# Nanobody mutations at a mixed polar and apolar site on an HNH nuclease domain

The site on this HNH nuclease domain-containing protein posed a problem of mixed chemistry. Aliphatic side chains on its helices and strands lay among charged and hydrogen-bonding groups, so a binder had to cover apolar surface without stranding the polar groups beside it. All structures and binding outcomes described here were computed, and none was measured experimentally.

Target sequence: MKPIDRFNSKVKPKGSCLEWQASRFSSGYGQFFADGKNHRAHRWLYEHVNGKLSDGLVVRHTCDNPACVNIEHLEVGTQQDNINDKVLRGRQLRGENHGRALLTREDVERIRESNETHRELAKRFSVSEGCINNIKLRRTWK

Starting nanobody (VHH): QVQLVESGGGLVQAGGSLRLSCAASGSLEDVVLMGWYRQAPGKQRELVAAILSNGIIDYADSVKGRFTLSRDNAKNTVYLQMNSLKPEDTAVYYCNVVARGQYWGQGTQVTVSS

Computed backbone of the complex, before any changes:
Amino acid sequence: MKPIDRFNSKVKPKGSCLEWQASRFSSGYGQFFADGKNHRAHRWLYEHVNGKLSDGLVVRHTCDNPACVNIEHLEVGTQQDNINDKVLRGRQLRGENHGRALLTREDVERIRESNETHRELAKRFSVSEGCINNIKLRRTWK
Amino acid sequence: QVQLVESGGGLVQAGGSLRLSCAASGSLEDVVLMGWYRQAPGKQRELVAAILSNGIIDYADSVKGRFTLSRDNAKNTVYLQMNSLKPEDTAVYYCNVVARGQYWGQGTQVTVSS
Repeated sequence: MKPIDRFNSKVKPKGSCLEWQASRFSSGYGQFFADGKNHRAHRWLYEHVNGKLSDGLVVRHTCDNPACVNIEHLEVGTQQDNINDKVLRGRQLRGENHGRALLTREDVERIRESNETHRELAKRFSVSEGCINNIKLRRTWK
Repeated sequence: QVQLVESGGGLVQAGGSLRLSCAASGSLEDVVLMGWYRQAPGKQRELVAAILSNGIIDYADSVKGRFTLSRDNAKNTVYLQMNSLKPEDTAVYYCNVVARGQYWGQGTQVTVSS
């Protein structure tokens, strides 16, 4: 049986989505075993259709259903795009908040682990250099 | 490599029927699905019906019971029988084939008059 036929045997329509019916990772993504290893089902399908993606790219769902394997609900993105979107959304939600209030705890951990200069980090995370300094000195976000 | 030839659109009165066909020419390998999308002016493209390689058919809720998708595997052709047509079915209908690559037809206009 061809891998794609075995793949489709584990798929069922659900609304506008095509939903994975077999094993899932704890993240909710479908698991598909092929070529001796487990794949994220949606990534495997995307690469079947569009060709292999470089390791730095991710396949995202536009429908917010992690088990969906409908090619029309899948798009390519990068990890940096996800980080930038989170910072921008956090700033909008807080409105008048200081830079500290616009960052997540995950962002703070990344800032503390980075070898980039305070200027580079301030530019990347759209906050002041003072904000970065306070984070690194643990004056904020203990 | 793969070319899609669509036919069967046109103008029809509400309550009427049309039959769309889409013939895929060229080499199709490892087909995922074949089907139809539609797009009305000012709206996003939406799924109408798709048939997976194992024969499972997915219909949009808005067309269930009125539209029937079928496939002739020997001819690599899919058909969409559209019955009980409504003005809200007015759109450009696009054939879609997903395989090693994704392919779209040029679109065929379906207009349902009230």

Residues are numbered sequentially along each chain, without an antibody numbering scheme. All mutations were in the binder. Each trial was built on and compared with the current lead, the best design up to that point.

## CDR2 at the target's strands and CDR1 at its helices

Trial 1, L52N, came out far behind the starting design in the prediction. In CDR2, Leu52 had packed against the target's Asn8, Val11 and Leu18, whereas the variant could not be placed on the target with confidence. Asparagine is similar in size but polar, and probably suited this largely apolar patch poorly.

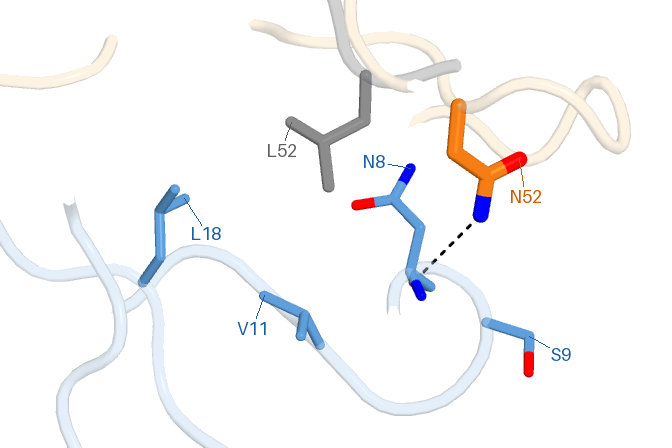
L52N near target Asn8, Ser9, Val11 and Leu18, with the old side chain in gray, the new one in orange and target residues in blue. Throughout, dashed lines are the polar contacts of just the one model drawn; only those that persist from model to model count as bonds in the text.

In trial 2, L52F also fell far behind in the prediction. Phenylalanine kept the position hydrophobic, yet no reliable binding mode emerged. The patch therefore seemed to select for shape as well, favoring a branched aliphatic group over a larger, flat ring.

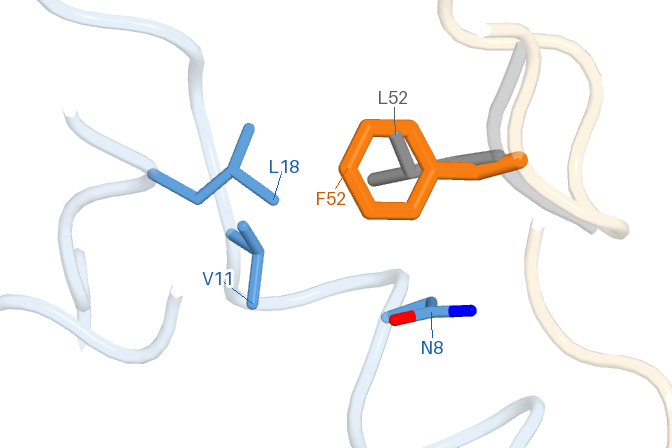
L52F laid onto the earlier design's pose, beside target Asn8, Val11 and Leu18.

D30I, in trial 3, finished far behind in the prediction. Asp30 of CDR1 had formed a salt bridge with target Lys2, packed against Ile4 and His48, and hydrogen-bonded to His48 through its own backbone. Isoleucine cannot pair with lysine's charge, which may explain why the modelled complex became uncertain.

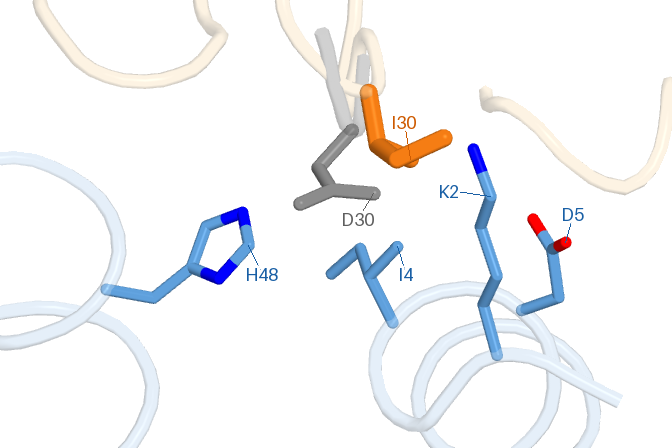
D30I overlaid on the earlier pose, with target Lys2, Ile4, Asp5 and His48.

## CDR3 and its neighbors at the interface

Trial 4 introduced Q102N, which came out far ahead in the prediction and became the current lead. Gln102 of CDR3 had hydrogen-bonded to Glu72 in a target loop, and Asn102 did the same, while framework Tyr37 lost its packing against Glu72. A shorter amide may hold the bond with less conformational freedom, but the contacts did not explain so large a gain.

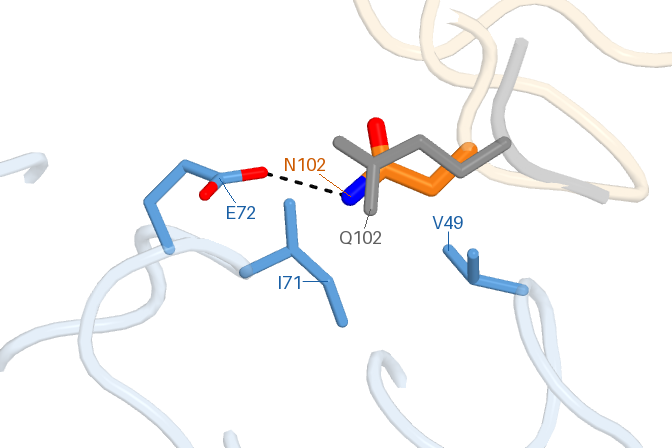
Q102N with target Val49, Ile71 and Glu72.

The prediction put A99I, trial 5, far behind the current lead. Ala99 of CDR3 had only grazed target His48 and Val49, and the isoleucine variant had no dependable pose. With so little direct contact at stake, β-branching may have disturbed the loop's own conformation.

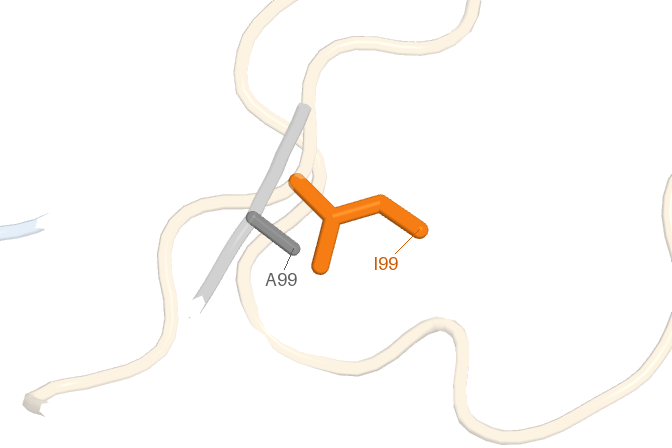
A99I, with no target residue close enough to be drawn.

Trial 6, N54L, came out behind in the prediction. Asn54 of CDR2 had packed on target Asn8 and hydrogen-bonded to its backbone; leucine only packed, against Asn8 and Ser9. The binder's backbone bond to Asn8 moved from Val32 to Val31, and hydrogen bonds were lost from binder Ser53 to target Asp5 and from binder Arg100 to the backbone of target His48. These wider losses may have outweighed the added packing.

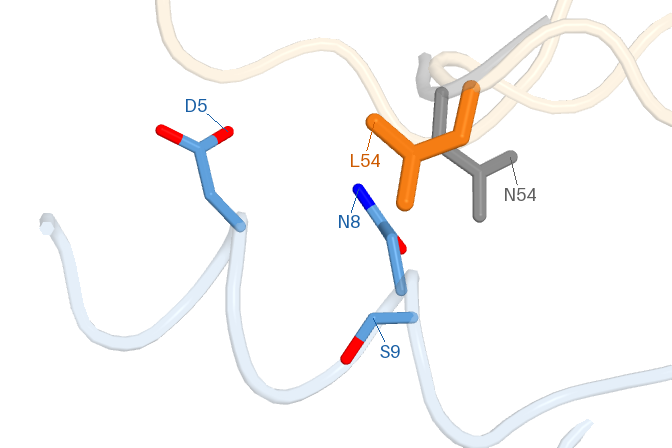
N54L beside target Asp5, Asn8 and Ser9.

Despite conserving charge, R100K in trial 7 landed far behind in the prediction. Arg100 of CDR3 had packed on target His48 and hydrogen-bonded to both its side chain and its backbone. Lysine retained only the packing, and the return of binder Tyr37 to target Glu72 did not compensate. The broad guanidinium group apparently offered something that a simple amine could not.

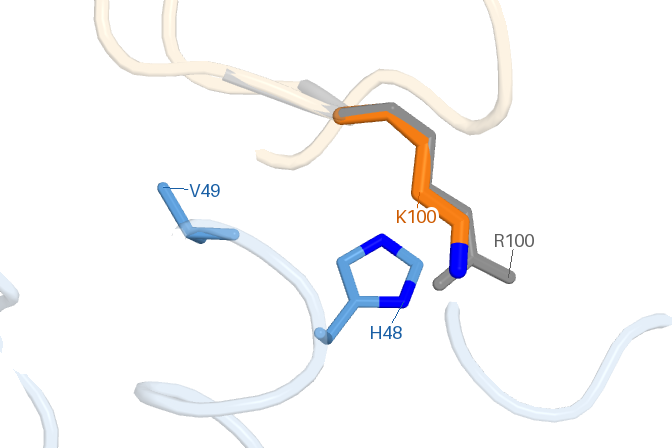
R100K near target His48 and Val49, with the old binder laid onto the new pose.

## CDR1 opposite target Lys2

In trial 8, D30G came out behind in the prediction. Glycine preserved the backbone hydrogen bond to target His48 but gave up the Lys2 salt bridge and the packing on Ile4 and His48. The aspartate side chain thus appeared useful, although a pose survived without it.

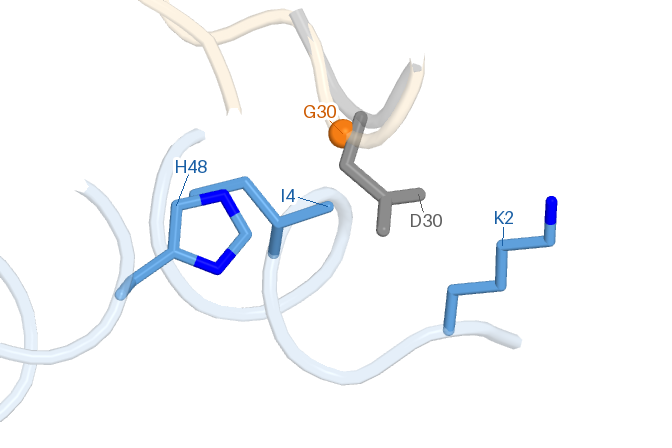
D30G with target Lys2, Ile4 and His48.

Trial 9, D30F, trailed far behind in the prediction. An aromatic ring might in principle have packed on target Ile4 or His48, but it removed the partner of Lys2, and the variant found no convincing placement.

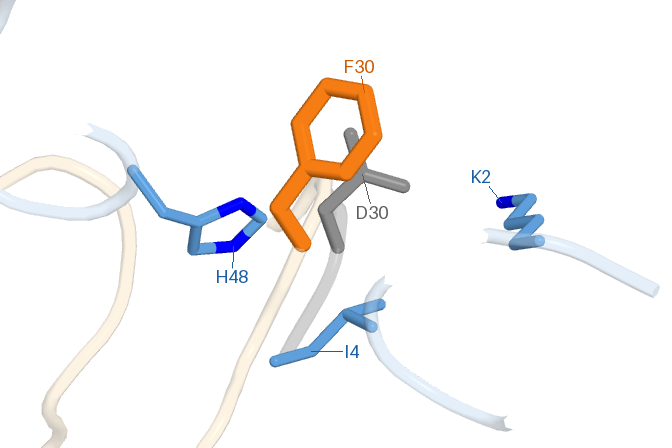
D30F superposed on the earlier pose, next to target Lys2, Ile4 and His48.

D30L likewise came out far behind in the prediction in trial 10, again without a trustworthy pose. Leucine resembles aspartate in shape but lacks its charge. Since every hydrophobic replacement fared worse than glycine, apolar bulk near target Lys2 probably added a penalty beyond the lost salt bridge.

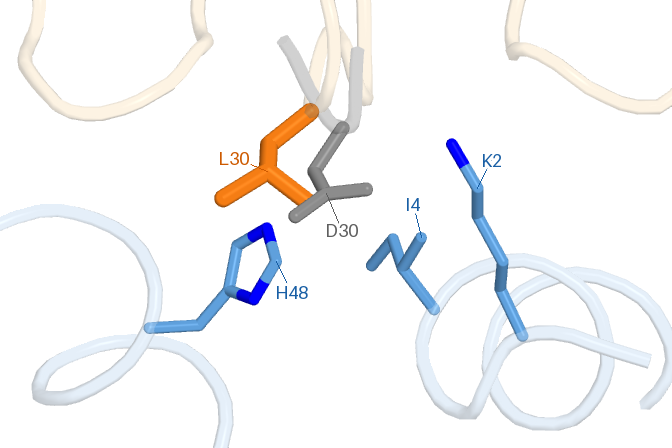
D30L shown on the earlier pose, with target Lys2, Ile4 and His48.

## CDR2 and CDR3 across the helices and strands

Trial 11 made N54T, which moved ahead in the prediction and became the current lead. Threonine packed on target Asn8 without asparagine's hydrogen bond to its backbone. Binder Leu52 gained contact with target Pro13, and Val31 took over the backbone bond to Asn8 from Val32, which also left target Ile4 and Leu45. These contacts did not clearly account for the gain. Comparison with N54L suggested that a small polar residue suited this spot and that the original hydrogen bond was dispensable.

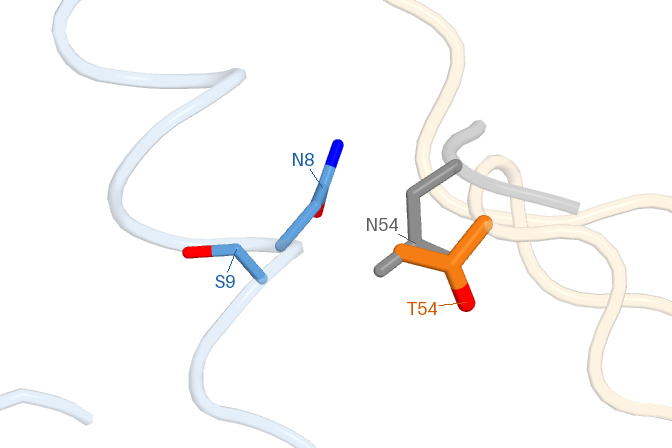
N54T beside target Asn8 and Ser9.

The combination L52Q/R100S/G101A, trial 12, fell far behind in the prediction. In the current lead, Leu52 had packed on target Pro13 and Leu18, Arg100 had engaged His48, and Gly101 of CDR3 had made a backbone-to-backbone hydrogen bond with Val49. The variant's placement was unresolved, and the loss could not be assigned to any one mutation.

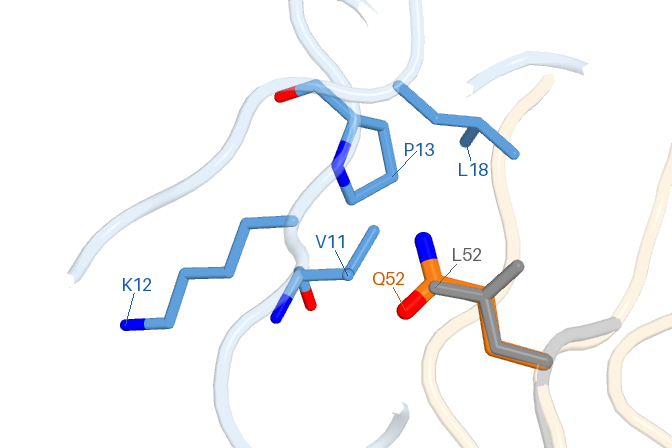
L52Q laid onto the earlier pose, near target Val11, Lys12, Pro13 and Leu18.

In trial 13, I56T/D58M/A99Q came out ahead in the prediction and was carried forward as the current lead. In CDR2, Thr56 kept isoleucine's packing on target Pro13, while Met58 reached Pro13, Ser16 and Leu18 where aspartate had touched only Pro13. Gln99, like alanine, scarcely met the target, so side-chain size alone was unlikely to explain the A99I result.

The pose also shifted. Binder Val32 recovered its packing on target Ile4 and Leu45 and took back the Asn8 bond from Val31, while binder Asp30 and Leu52 lost contact with target Ile4 and Pro13, respectively. Replacing a carboxylate with a flexible apolar chain plausibly suited the strand surface, but no variant isolated that mutation.

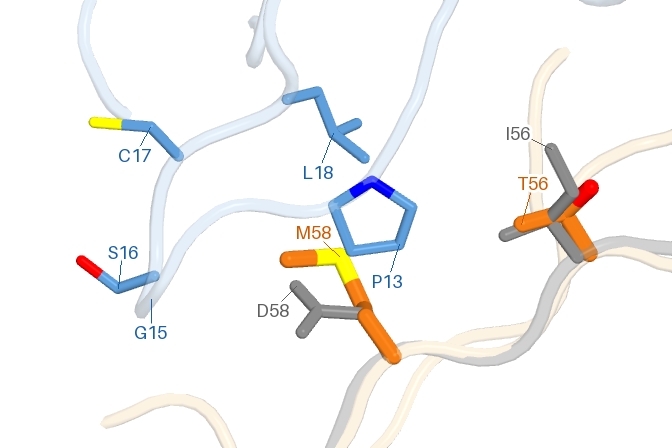
D58M and I56T near target Pro13, Ser16 and Leu18, with the old binder laid onto the new pose.

S53N, in trial 14, came out about level in the prediction and was not retained. Asparagine reproduced the hydrogen bonds that this CDR2 serine had made to target Asp5 and Asn8, and framework Arg45 gained a salt bridge to target Glu72. Either small polar side chain seemed adequate.

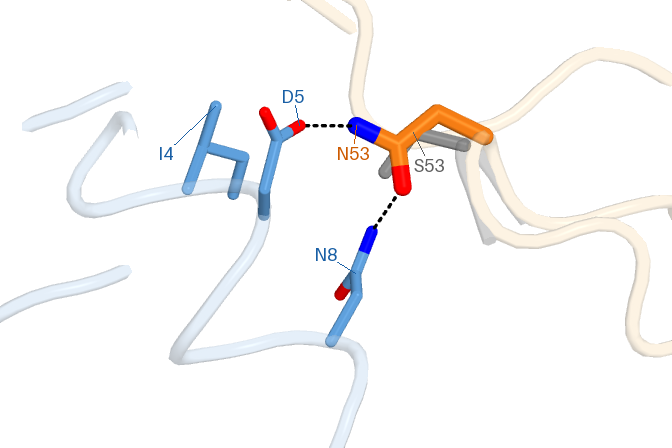
S53N with target Ile4, Asp5 and Asn8.

Trial 15 repeated L52F on the current lead, and the prediction placed it far behind. This time a pose was obtained, in which phenylalanine packed on target Val11 and Leu18 but lost leucine's contact with Asn8. Binder Asp30 regained target Ile4, but Thr56 left target Pro13 and Met58 left Ser16. The ring may have pushed the rest of CDR2 away from the surface.

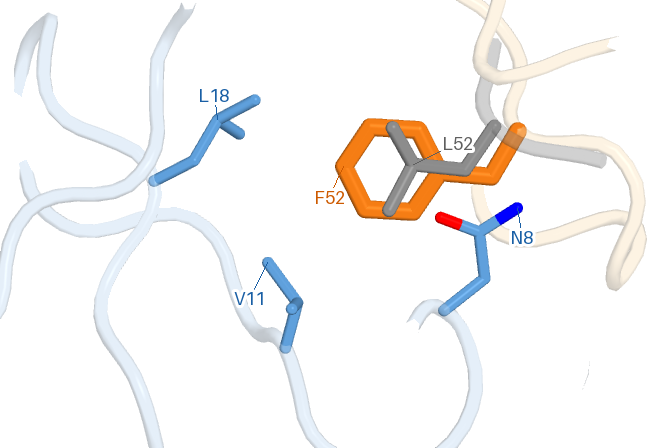
L52F beside target Asn8, Val11 and Leu18.

For trial 16, N96L/R100G/G101F ended far behind in the prediction. Asn96 of CDR3 had made no persistent target contact, whereas Arg100 had packed on target His48 and Gly101 had bonded to the backbone of Val49. The variant yielded no credible pose, and the individual effects could not be separated.

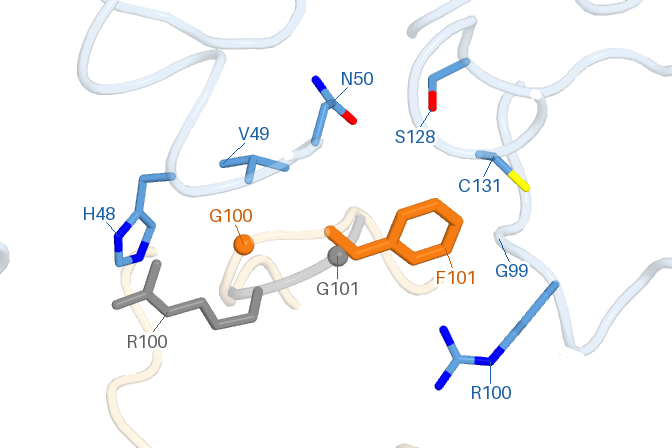
G101F and R100G overlaid on the earlier pose, with target residues including His48, Val49 and Asn50.

G101M alone, trial 17, came out far behind in the prediction. The backbone hydrogen bond to target Val49 disappeared, and methionine only brushed that residue. The pose shifted and binder Arg100 lost its packing on target His48. Glycine's lack of a side chain probably allowed the close approach or the backbone geometry that the bond required.

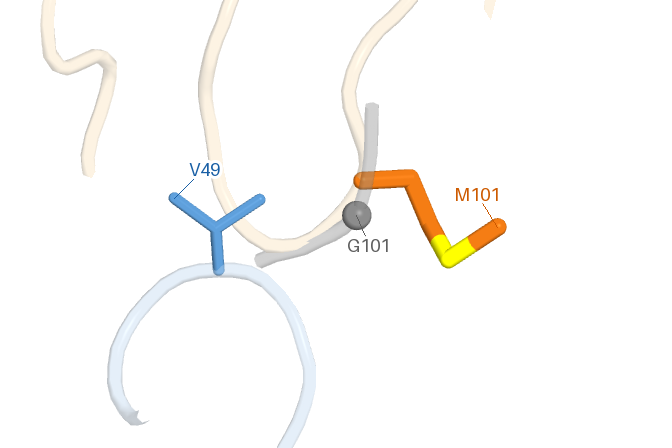
G101M next to target Val49.

Trial 18, L52D, dropped far behind in the prediction. Aspartate kept contact with target Asn8 but lost Val11 and Leu18. Nearby, binder Thr54 moved from target Asn8 to Asp5, and Thr56 and Met58 lost Pro13 and Ser16, respectively. A carboxylate is costly to desolvate against apolar residues, which probably unsettled the loop.

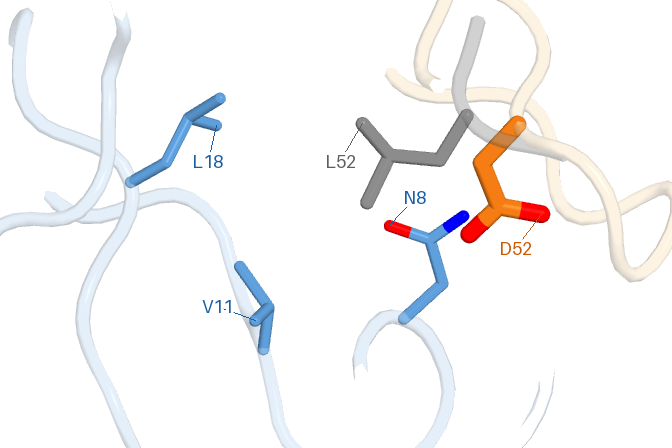
L52D with target Asn8, Val11 and Leu18.

## The resulting design and the site's preferences

The best design overall came from trial 13 and carried N54T/I56T/D58M/A99Q/Q102N. It came out far ahead of the starting nanobody in the prediction, with a confidently modelled interface.

Final sequence: QVQLVESGGGLVQAGGSLRLSCAASGSLEDVVLMGWYRQAPGKQRELVAAILSTGTIMYADSVKGRFTLSRDNAKNTVYLQMNSLKPEDTAVYYCNVVQRGNYWGQGTQVTVSS

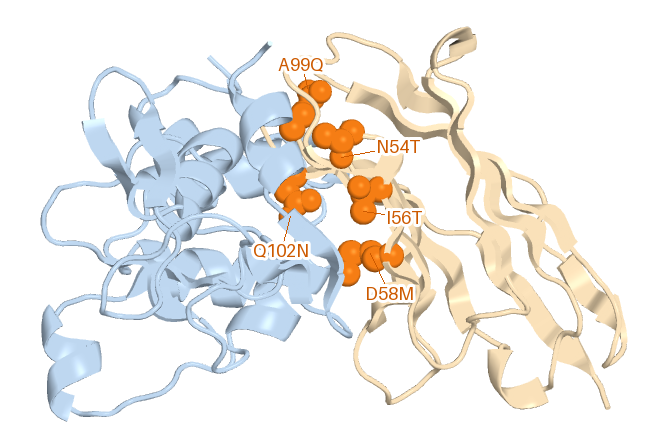
The whole final complex, with the target in pale blue, the binder in pale orange and the side chains that differ from the start as orange spheres.

The predictions favored a binder with leucine at 52 against the target's Asn8, Val11 and Leu18, aspartate at 30 opposite Lys2, arginine at 100 on His48, and glycine at 101 for backbone pairing with Val49. They preferred asparagine at 102 toward Glu72 and threonine at 54, and accepted serine or asparagine at 53. Thr56, Met58 and Gln99 were supported only as a set. Binder Val32, Val98, Tyr37 and Trp104 supplied further packing but were never varied.

The predictions disfavored polar, charged or aromatic replacements at 52, hydrophobic residues or glycine at 30, leucine at 54, isoleucine at 99, lysine at 100 and bulk at 101. Overall, they favored well-fitted aliphatic side chains over the target's strands and polar partners for its exposed polar groups.